# Antibody mutations at an acidic strand edge of a colicin immunity protein

This site on a colicin immunity protein asks a binder to grip a surface made largely of carboxylates and exposed backbone. An acidic loop leads into a strand with a helix alongside it, and only a few aromatic and aliphatic side chains offer nonpolar contact. Water solvates such a surface well, so an antibody has to compensate for the hydrogen bonds it displaces.

Target sequence: MDEQLFYEKIGQLLIDAGPSDAKKIIARAELFAEGDGGSYEFDYFNKAGDLNWFDPDGRAVGDLTELLVQLRSHFVMNGLCAGEKAWSGCVVTLDVENIKINIEFKYDN

Starting antibody Fv: VH: QVQLVESGGGVVRPGRSLRLSCAASGFTFGSRDMNWVRQAPGKGLEWVAYIERLSDNTYYRDSVKGRFTISRDDSKNTLYLQMNSLRTEDTAVYYCARNLLFKTRRRPIHHGLGVWGLGTTVTVSS VL: DIVMTQSPLSLSVTPGEPASISCRSSQSLVDSNGNTYLDWYLQKPGHSPQLLIYLVSKRYSGVPDRFSGSGSGTEYTLKISRVEAEDVGVYYCMQSLEFPYTFGQGTKLEIK

Predicted structure:
Amino acid sequence: MDEQLFYEKIGQLLIDAGPSDAKKIIARAELFAEGDGGSYEFDYFNKAGDLNWFDPDGRAVGDLTELLVQLRSHFVMNGLCAGEKAWSGCVVTLDVENIKINIEFKYDN
Amino acid sequence: QVQLVESGGGVVRPGRSLRLSCAASGFTFGSRDMNWVRQAPGKGLEWVAYIERLSDNTYYRDSVKGRFTISRDDSKNTLYLQMNSLRTEDTAVYYCARNLLFKTRRRPIHHGLGVWGLGTTVTVSS
Amino acid sequence: DIVMTQSPLSLSVTPGEPASISCRSSQSLVDSNGNTYLDWYLQKPGHSPQLLIYLVSKRYSGVPDRFSGSGSGTEYTLKISRVEAEDVGVYYCMQSLEFPYTFGQGTKLEIK
């Protein structure tokens, strides 16, 4: 799967799982190495600009985990990691109105 | 990579005790919930006990409550099952198993058993 | 305790043909947040159990897409679209909504 296609799927997942009045969604993920769990925090800005949080359906969290694990594998297979180890987490920022996604990867020490 | 290896099984007489160990590697053991699951010869799977990450919260199936104690030593990456007053119906292969964990702000949202050990055999007979 | 009832208990399938296994729970497996705690496991001959499906329909890492899960409330189904020789073993459903976790009796799948 091409890297851009991963970003598109992650973005659509967050739109579907998030509040209908969200204009910006922020997902913070810490992943276990095996992809069988992680720690997640979800925030959004509503159309009025207020910051709120949400917890999506568990299947959506599982879907996000699968996409992020696959993206991490893509990074490893293509030599895209910033160091010796794959990233352990990320911050996804989605501009819902403009369908723009940014993913900031986090590496363990 | 991620690995769970059980030990401590054996052949014992009814009324005796055994202590099972499960050595964990390849992950942060202290951050994960753990279970014991058993399987009698020719029978199905039977959940035995659960211990929560970083806490004393434990749960047992009724048939072992008061006789078995699940515990953990996070500094040694090891899960234990102390089995006292063993009965013939405790004869089984014992597996340790690690829960999936998806933590969000409200609470964990998934408790399936994603990683399993190889099993250790306990035989209780006269 | 939540009782899990599987059917059939035994299944003989021609390679390449579909298979379907049902699991019924004695009460709803849906929590207050709408999550449904039903898993499927496969135990191949001589091996430890392995997770196939969690949350009714999510495939665990590395599980082929010929495996699918569905259902709601108290009725659940595991389907194998095209059975292969490596799929031989015993399939278990399990609920993880509440302690004690409980398994179905198992369904033995064999190749004809």

All structures and effects on binding described here come from computation, with no experimental measurement. HC and LC mark the antibody's heavy and light chains, each numbered sequentially. Every round mutates the best design so far and is compared with it.

At the start, CDR-H3 runs along the target strand, with HC Leu101 and HC Lys103 making backbone hydrogen bonds to the stretch from target Asp36 to Tyr40. HC Phe102 reaches toward the helix, and HC Arg105 forms salt bridges with target Glu41 and Asp43. HC Arg32 and HC Arg98 face the acidic loop, while the light chain meets the helix.

## CDR-H3 along the acidic loop and strand

Round 1 tests HC Arg98Thr, and the predicted effect is negative. The arginine, at the base of CDR-H3, forms a salt bridge with target Asp36. With threonine, the antibody cannot be placed reliably on the target, so there are no new contacts to compare. The cost could lie in the missing charge or in how a short, branched side chain supports the loop. The starting design stays.

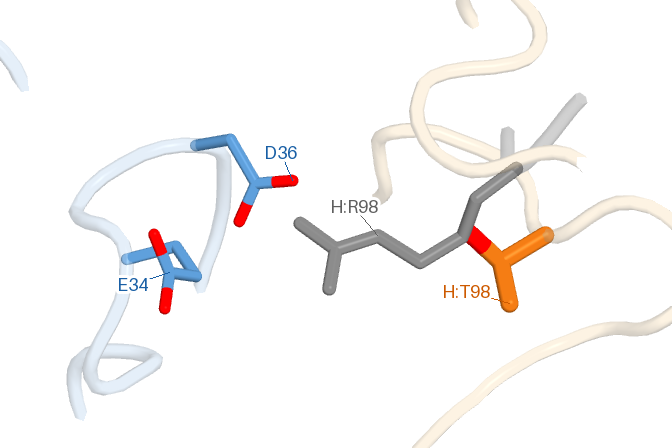
HC Arg98Thr, with the old side chain in gray, the new one in orange, and target Glu34 and Asp36 in blue. These views use one predicted model apiece and draw its polar contacts as dashes; the text goes by what most predictions agree on, which may be fewer bonds.

In round 2, HC Leu101Gly scores above the starting design and is carried forward. Leucine rests against target Phe32. Glycine gives up that contact but keeps the backbone hydrogen bonds to target Asp36 and Gly38. Elsewhere, HC Arg98 gains a salt bridge with target Glu34, and HC Arg106 loses its packing against target Asp55. Removing the branched side chain may let the loop settle more easily against the strand.

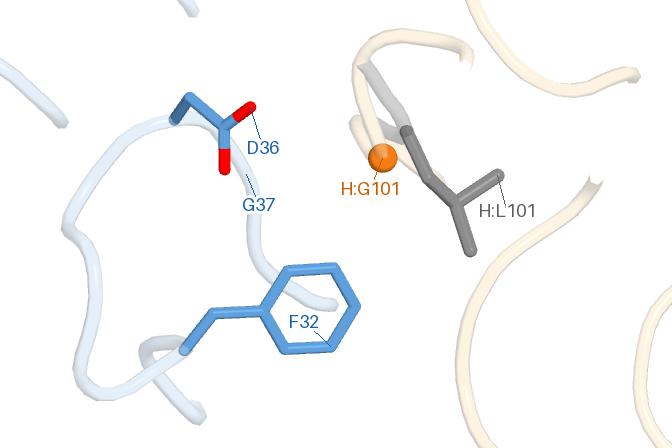
HC Leu101Gly beside target Phe32, Asp36 and Gly37.

HC Lys103Ile, in round 3, scores below the best design so far and is dropped. Isoleucine preserves the backbone pairing with target Gly38 and Tyr40 and adds contact with target Ser39. However, HC Gly101 loses its hydrogen bond to target Asp36, and HC Phe102 loses contact with the same residue. A β-branched side chain may shift the neighbouring backbone, and lysine's charge probably suits the acidic surroundings better.

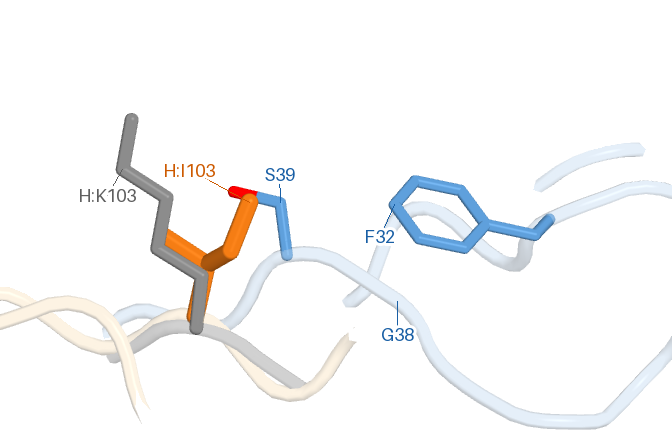
HC Lys103Ile with target Phe32, Gly38 and Ser39.

Round 4 introduces HC Gly101Met, whose predicted effect is about neutral, so glycine stays. Methionine keeps the backbone hydrogen bond to target Gly38 but not the one to target Asp36. The position evidently tolerates a long side chain, perhaps because unbranched methionine can bend out of the way.

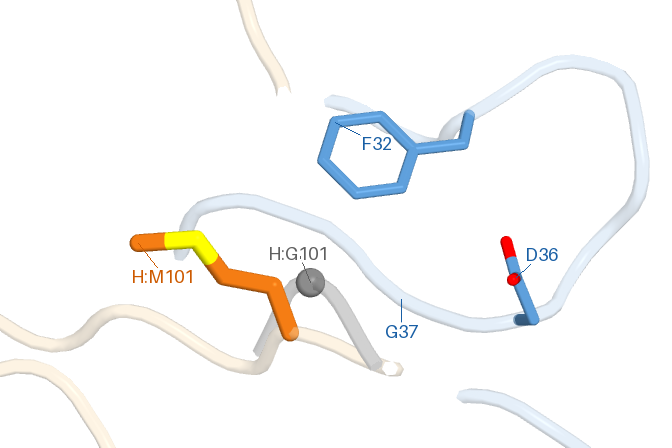
HC Gly101Met near target Phe32, Asp36 and Gly37.

## CDR-H1 at target Phe32

For HC Arg32Tyr in round 5, the predicted effect is strongly negative, and the mutation is not kept. Arginine lies against target Phe32 while forming salt bridges with target Glu34 and Asp36. The tyrosine variant yields no trustworthy model of the complex. A neutral ring cannot replace those ion pairs, which is a plausible but unconfirmed part of the explanation.

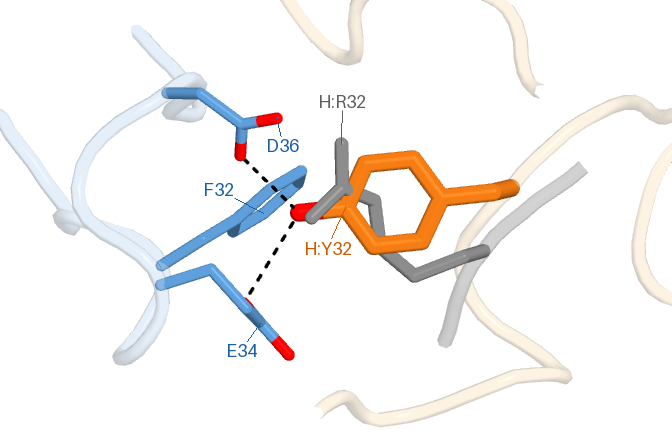
HC Arg32Tyr with target Phe32, Glu34 and Asp36.

Round 6 makes the neighbouring mutation HC Ser31Ile, which has a positive predicted effect and joins the best design so far. Serine only grazes target Phe32, whereas isoleucine sits against the ring. HC Phe102 also trades contact with target Asp36 for target Tyr40, while LC Leu55 and LC Lys58 lose their packing against target Gly58 and Gly62, respectively. The benefit probably comes from covering one of the site's few hydrophobic patches.

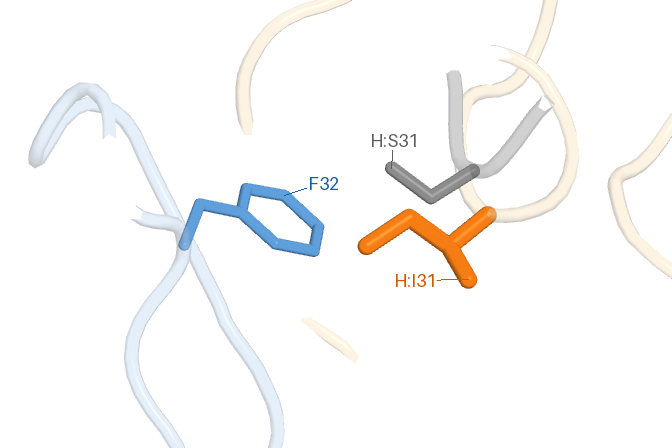
HC Ser31Ile next to target Phe32.

## The CDR-H3 flanks, CDR-L1 and the start of the helix

Round 7 combines HC Arg98His/Ile109Tyr and scores far above the best design so far, so both mutations are carried forward. Histidine gives up the arginine's salt bridges with target Glu34 and Asp36 and makes no consistent target contact. Tyrosine lies against target Gly58, which isoleucine scarcely reaches. Glycine leaves the helix backbone exposed, a surface that can suit a flat aromatic ring.

Nearby, HC Phe102 exchanges contact with target Gly37 and Thr65 for target Gly58. HC Thr104 meets target Val61 and LC Asn33 meets target Asp57, while LC Asn35 loses its hydrogen bond to the target Gly58 backbone. Neither mutation is tested alone, so neither can take the credit. The result does show that salt bridges from HC position 98 are dispensable in this combination.

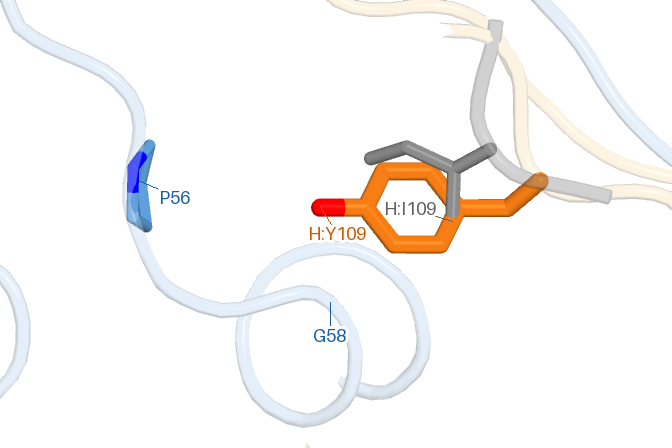
HC Ile109Tyr with target Pro56 and Gly58.

In round 8, the predicted effect of LC Asn33Asp is positive, and it is retained. Asparagine touches target Asp57 and Gly58 and hydrogen-bonds through its backbone to target Arg59. Aspartate keeps only the Gly58 contact. Farther away, a close approach between the like charges of HC Arg105 and target Arg28 disappears. A carboxylate may suit the start of a helix near target Arg59, but no salt bridge appears, and the local contacts do not explain the gain.

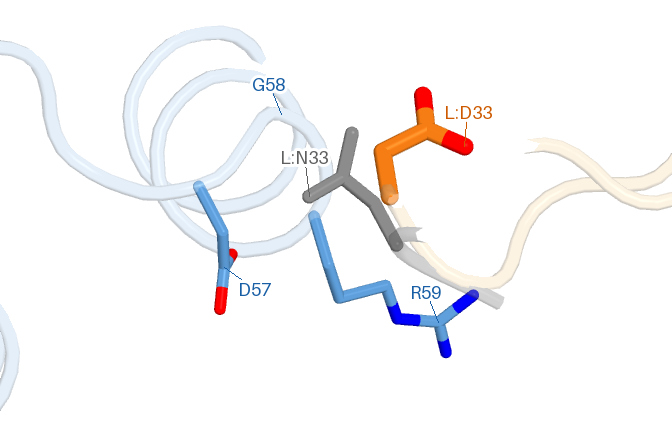
LC Asn33Asp beside target Asp57, Gly58 and Arg59.

## Basic side chains facing the loop and strand

HC Arg32Tyr/Lys103Ile, in round 9, scores far below the best design so far and is discarded. Tyrosine still touches target Phe32, but the salt bridges to target Glu34 and Asp36 are gone. Isoleucine maintains the backbone pairing with target Gly38 and Tyr40, although Gly38 loses a hydrogen bond from HC Arg53 and contact with HC Phe102. Each mutation is unfavourable alone in an earlier round, and together they probably remove too much positive charge.

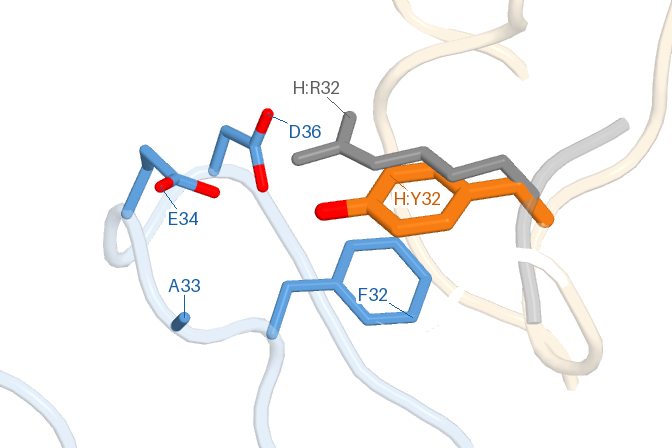
HC Arg32Tyr among target Phe32, Ala33, Glu34 and Asp36.

Round 10 tries HC Arg32Leu, with a negative predicted effect, so arginine stays. Leucine preserves contact with target Phe32 but cannot pair with target Glu34 or Asp36. CDR-H3 shifts too: HC Phe102 moves from target Gly58 toward Gly37 and Thr65, HC Thr104 leaves target Val61, and HC Arg105 again approaches target Arg28. Covering the aromatic ring appears to be only part of the arginine's job.

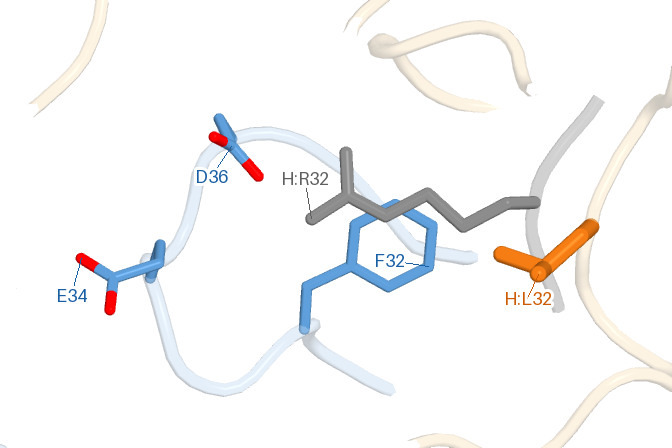
HC Arg32Leu with target Phe32, Glu34 and Asp36.

With HC Arg32Tyr/Arg53Thr in round 11, the predicted effect is strongly negative, and neither mutation is kept. Tyrosine again retains the target Phe32 contact without the salt bridges. In CDR-H2, HC Arg53 hydrogen-bonds to target Ser39 and the Gly38 backbone, whereas the shorter threonine has no lasting contact. LC Asp33 also leaves target Gly58. Because HC Arg32Tyr alone is strongly unfavourable in round 5, the separate cost of HC Arg53Thr is unknown.

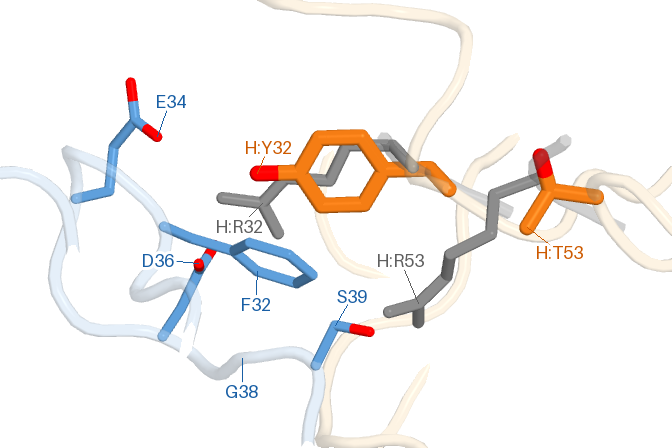
HC Arg32Tyr/Arg53Thr with target Phe32, Glu34, Asp36, Gly38 and Ser39.

Round 12 tests HC Arg32Ile, which scores below the best design so far and is set aside. Isoleucine contacts target Phe32 and loses the ion pairs with target Glu34 and Asp36. HC Ile31 gains contact with target Glu30 and LC Tyr60 gains a hydrogen bond to target Asp36, while LC Asp33 loses target Gly58. Aromatic and aliphatic replacements all fall short here, which points to arginine's charge and reach as the useful properties.

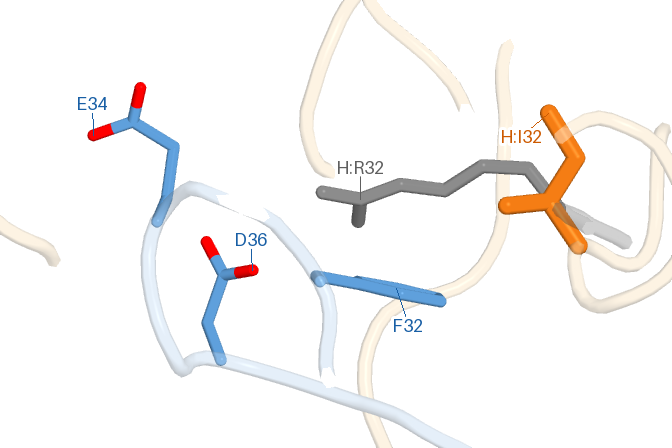
HC Arg32Ile near target Phe32, Glu34 and Asp36.

## CDR-H3 between strand and helix

In round 13, HC Phe102Asn has a negative predicted effect, and phenylalanine is kept. Its ring spans target Gly38 and Tyr40 on the strand and Gly58, Val61 and Gly62 on the helix. Asparagine still touches Tyr40 and Val61, and it hydrogen-bonds to target Thr65 and the Gly38 backbone. LC Tyr60 also gains packing and a hydrogen bond with target Asp36. These polar contacts, which carry a desolvation cost, apparently cannot replace a ring that fills the gap.

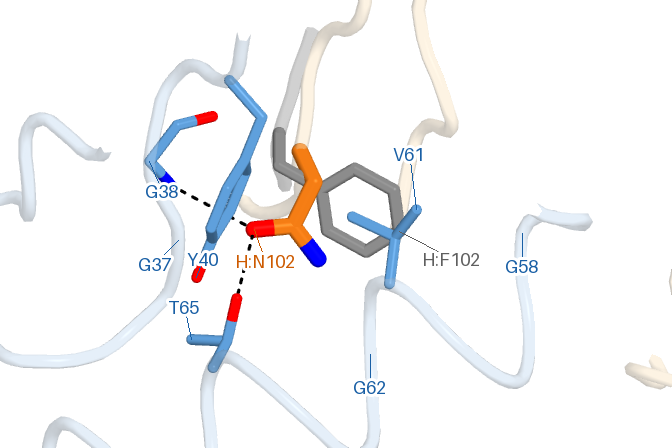
HC Phe102Asn with target Gly37, Gly38, Tyr40, Gly58, Val61, Gly62 and Thr65.

HC Gly101Ile, in round 14, scores far below the best design so far, so glycine remains. The backbone hydrogen bonds to target Asp36 and Gly38 survive, and HC Phe102 gains contact with target Asp36, Gly37 and Thr65. However, HC Arg32 loses its salt bridge to target Glu34, and HC Arg53 loses its hydrogen bonds to target Gly38 and Ser39. Since methionine is tolerated and leucine scores below glycine, branching seems to matter more than size, especially next to the backbone.

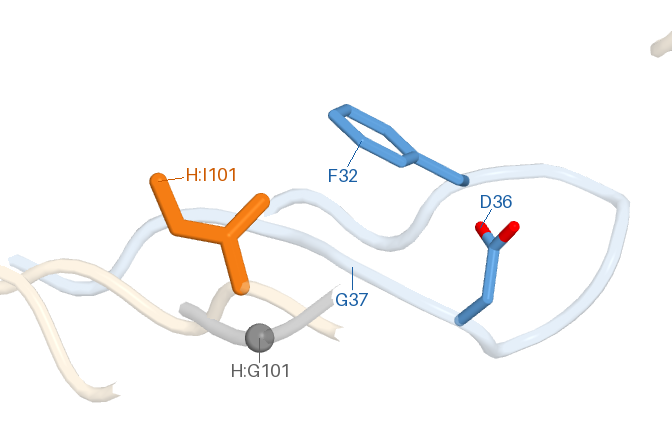
HC Gly101Ile beside target Phe32, Asp36 and Gly37.

## The whole interface

The best design overall comes from round 8 and carries HC Ser31Ile/Arg98His/Leu101Gly/Ile109Tyr with LC Asn33Asp. It scores far above the start, and its interface is predicted with confidence.

Its sequence: VH: QVQLVESGGGVVRPGRSLRLSCAASGFTFGIRDMNWVRQAPGKGLEWVAYIERLSDNTYYRDSVKGRFTISRDDSKNTLYLQMNSLRTEDTAVYYCAHNLGFKTRRRPYHHGLGVWGLGTTVTVSS VL: DIVMTQSPLSLSVTPGEPASISCRSSQSLVDSDGNTYLDWYLQKPGHSPQLLIYLVSKRYSGVPDRFSGSGSGTEYTLKISRVEAEDVGVYYCMQSLEFPYTFGQGTKLEIK

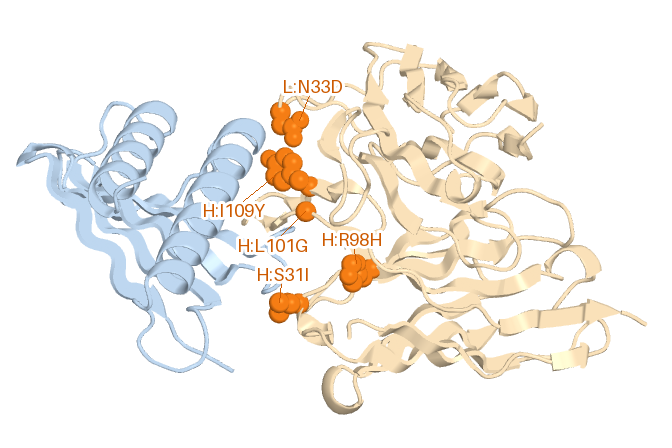
The whole complex, with the target in pale blue, the antibody in pale orange, and side chains that differ from the start as orange spheres.

The predictions favour a CDR-H3 that pairs its backbone with the target from Asp36 to Tyr40, using glycine or flexible methionine at HC 101, phenylalanine at HC 102 and lysine at HC 103. At the acidic loop, they favour arginine at HC 32 to engage target Phe32, Glu34 and Asp36 together, with hydrophobic isoleucine beside it at HC 31. They also favour HC His98 and Tyr109 as a pair, and aspartate at LC 33. HC Arg53, HC Arg105 and LC Lys58 supply further modelled hydrogen bonds or salt bridges, though none is mutated alone.

The changes to avoid, on these predictions, are neutral replacements for HC Arg32, branched side chains at HC 101, isoleucine at HC 103, threonine at HC 98, and a small polar residue in place of the HC Phe102 ring.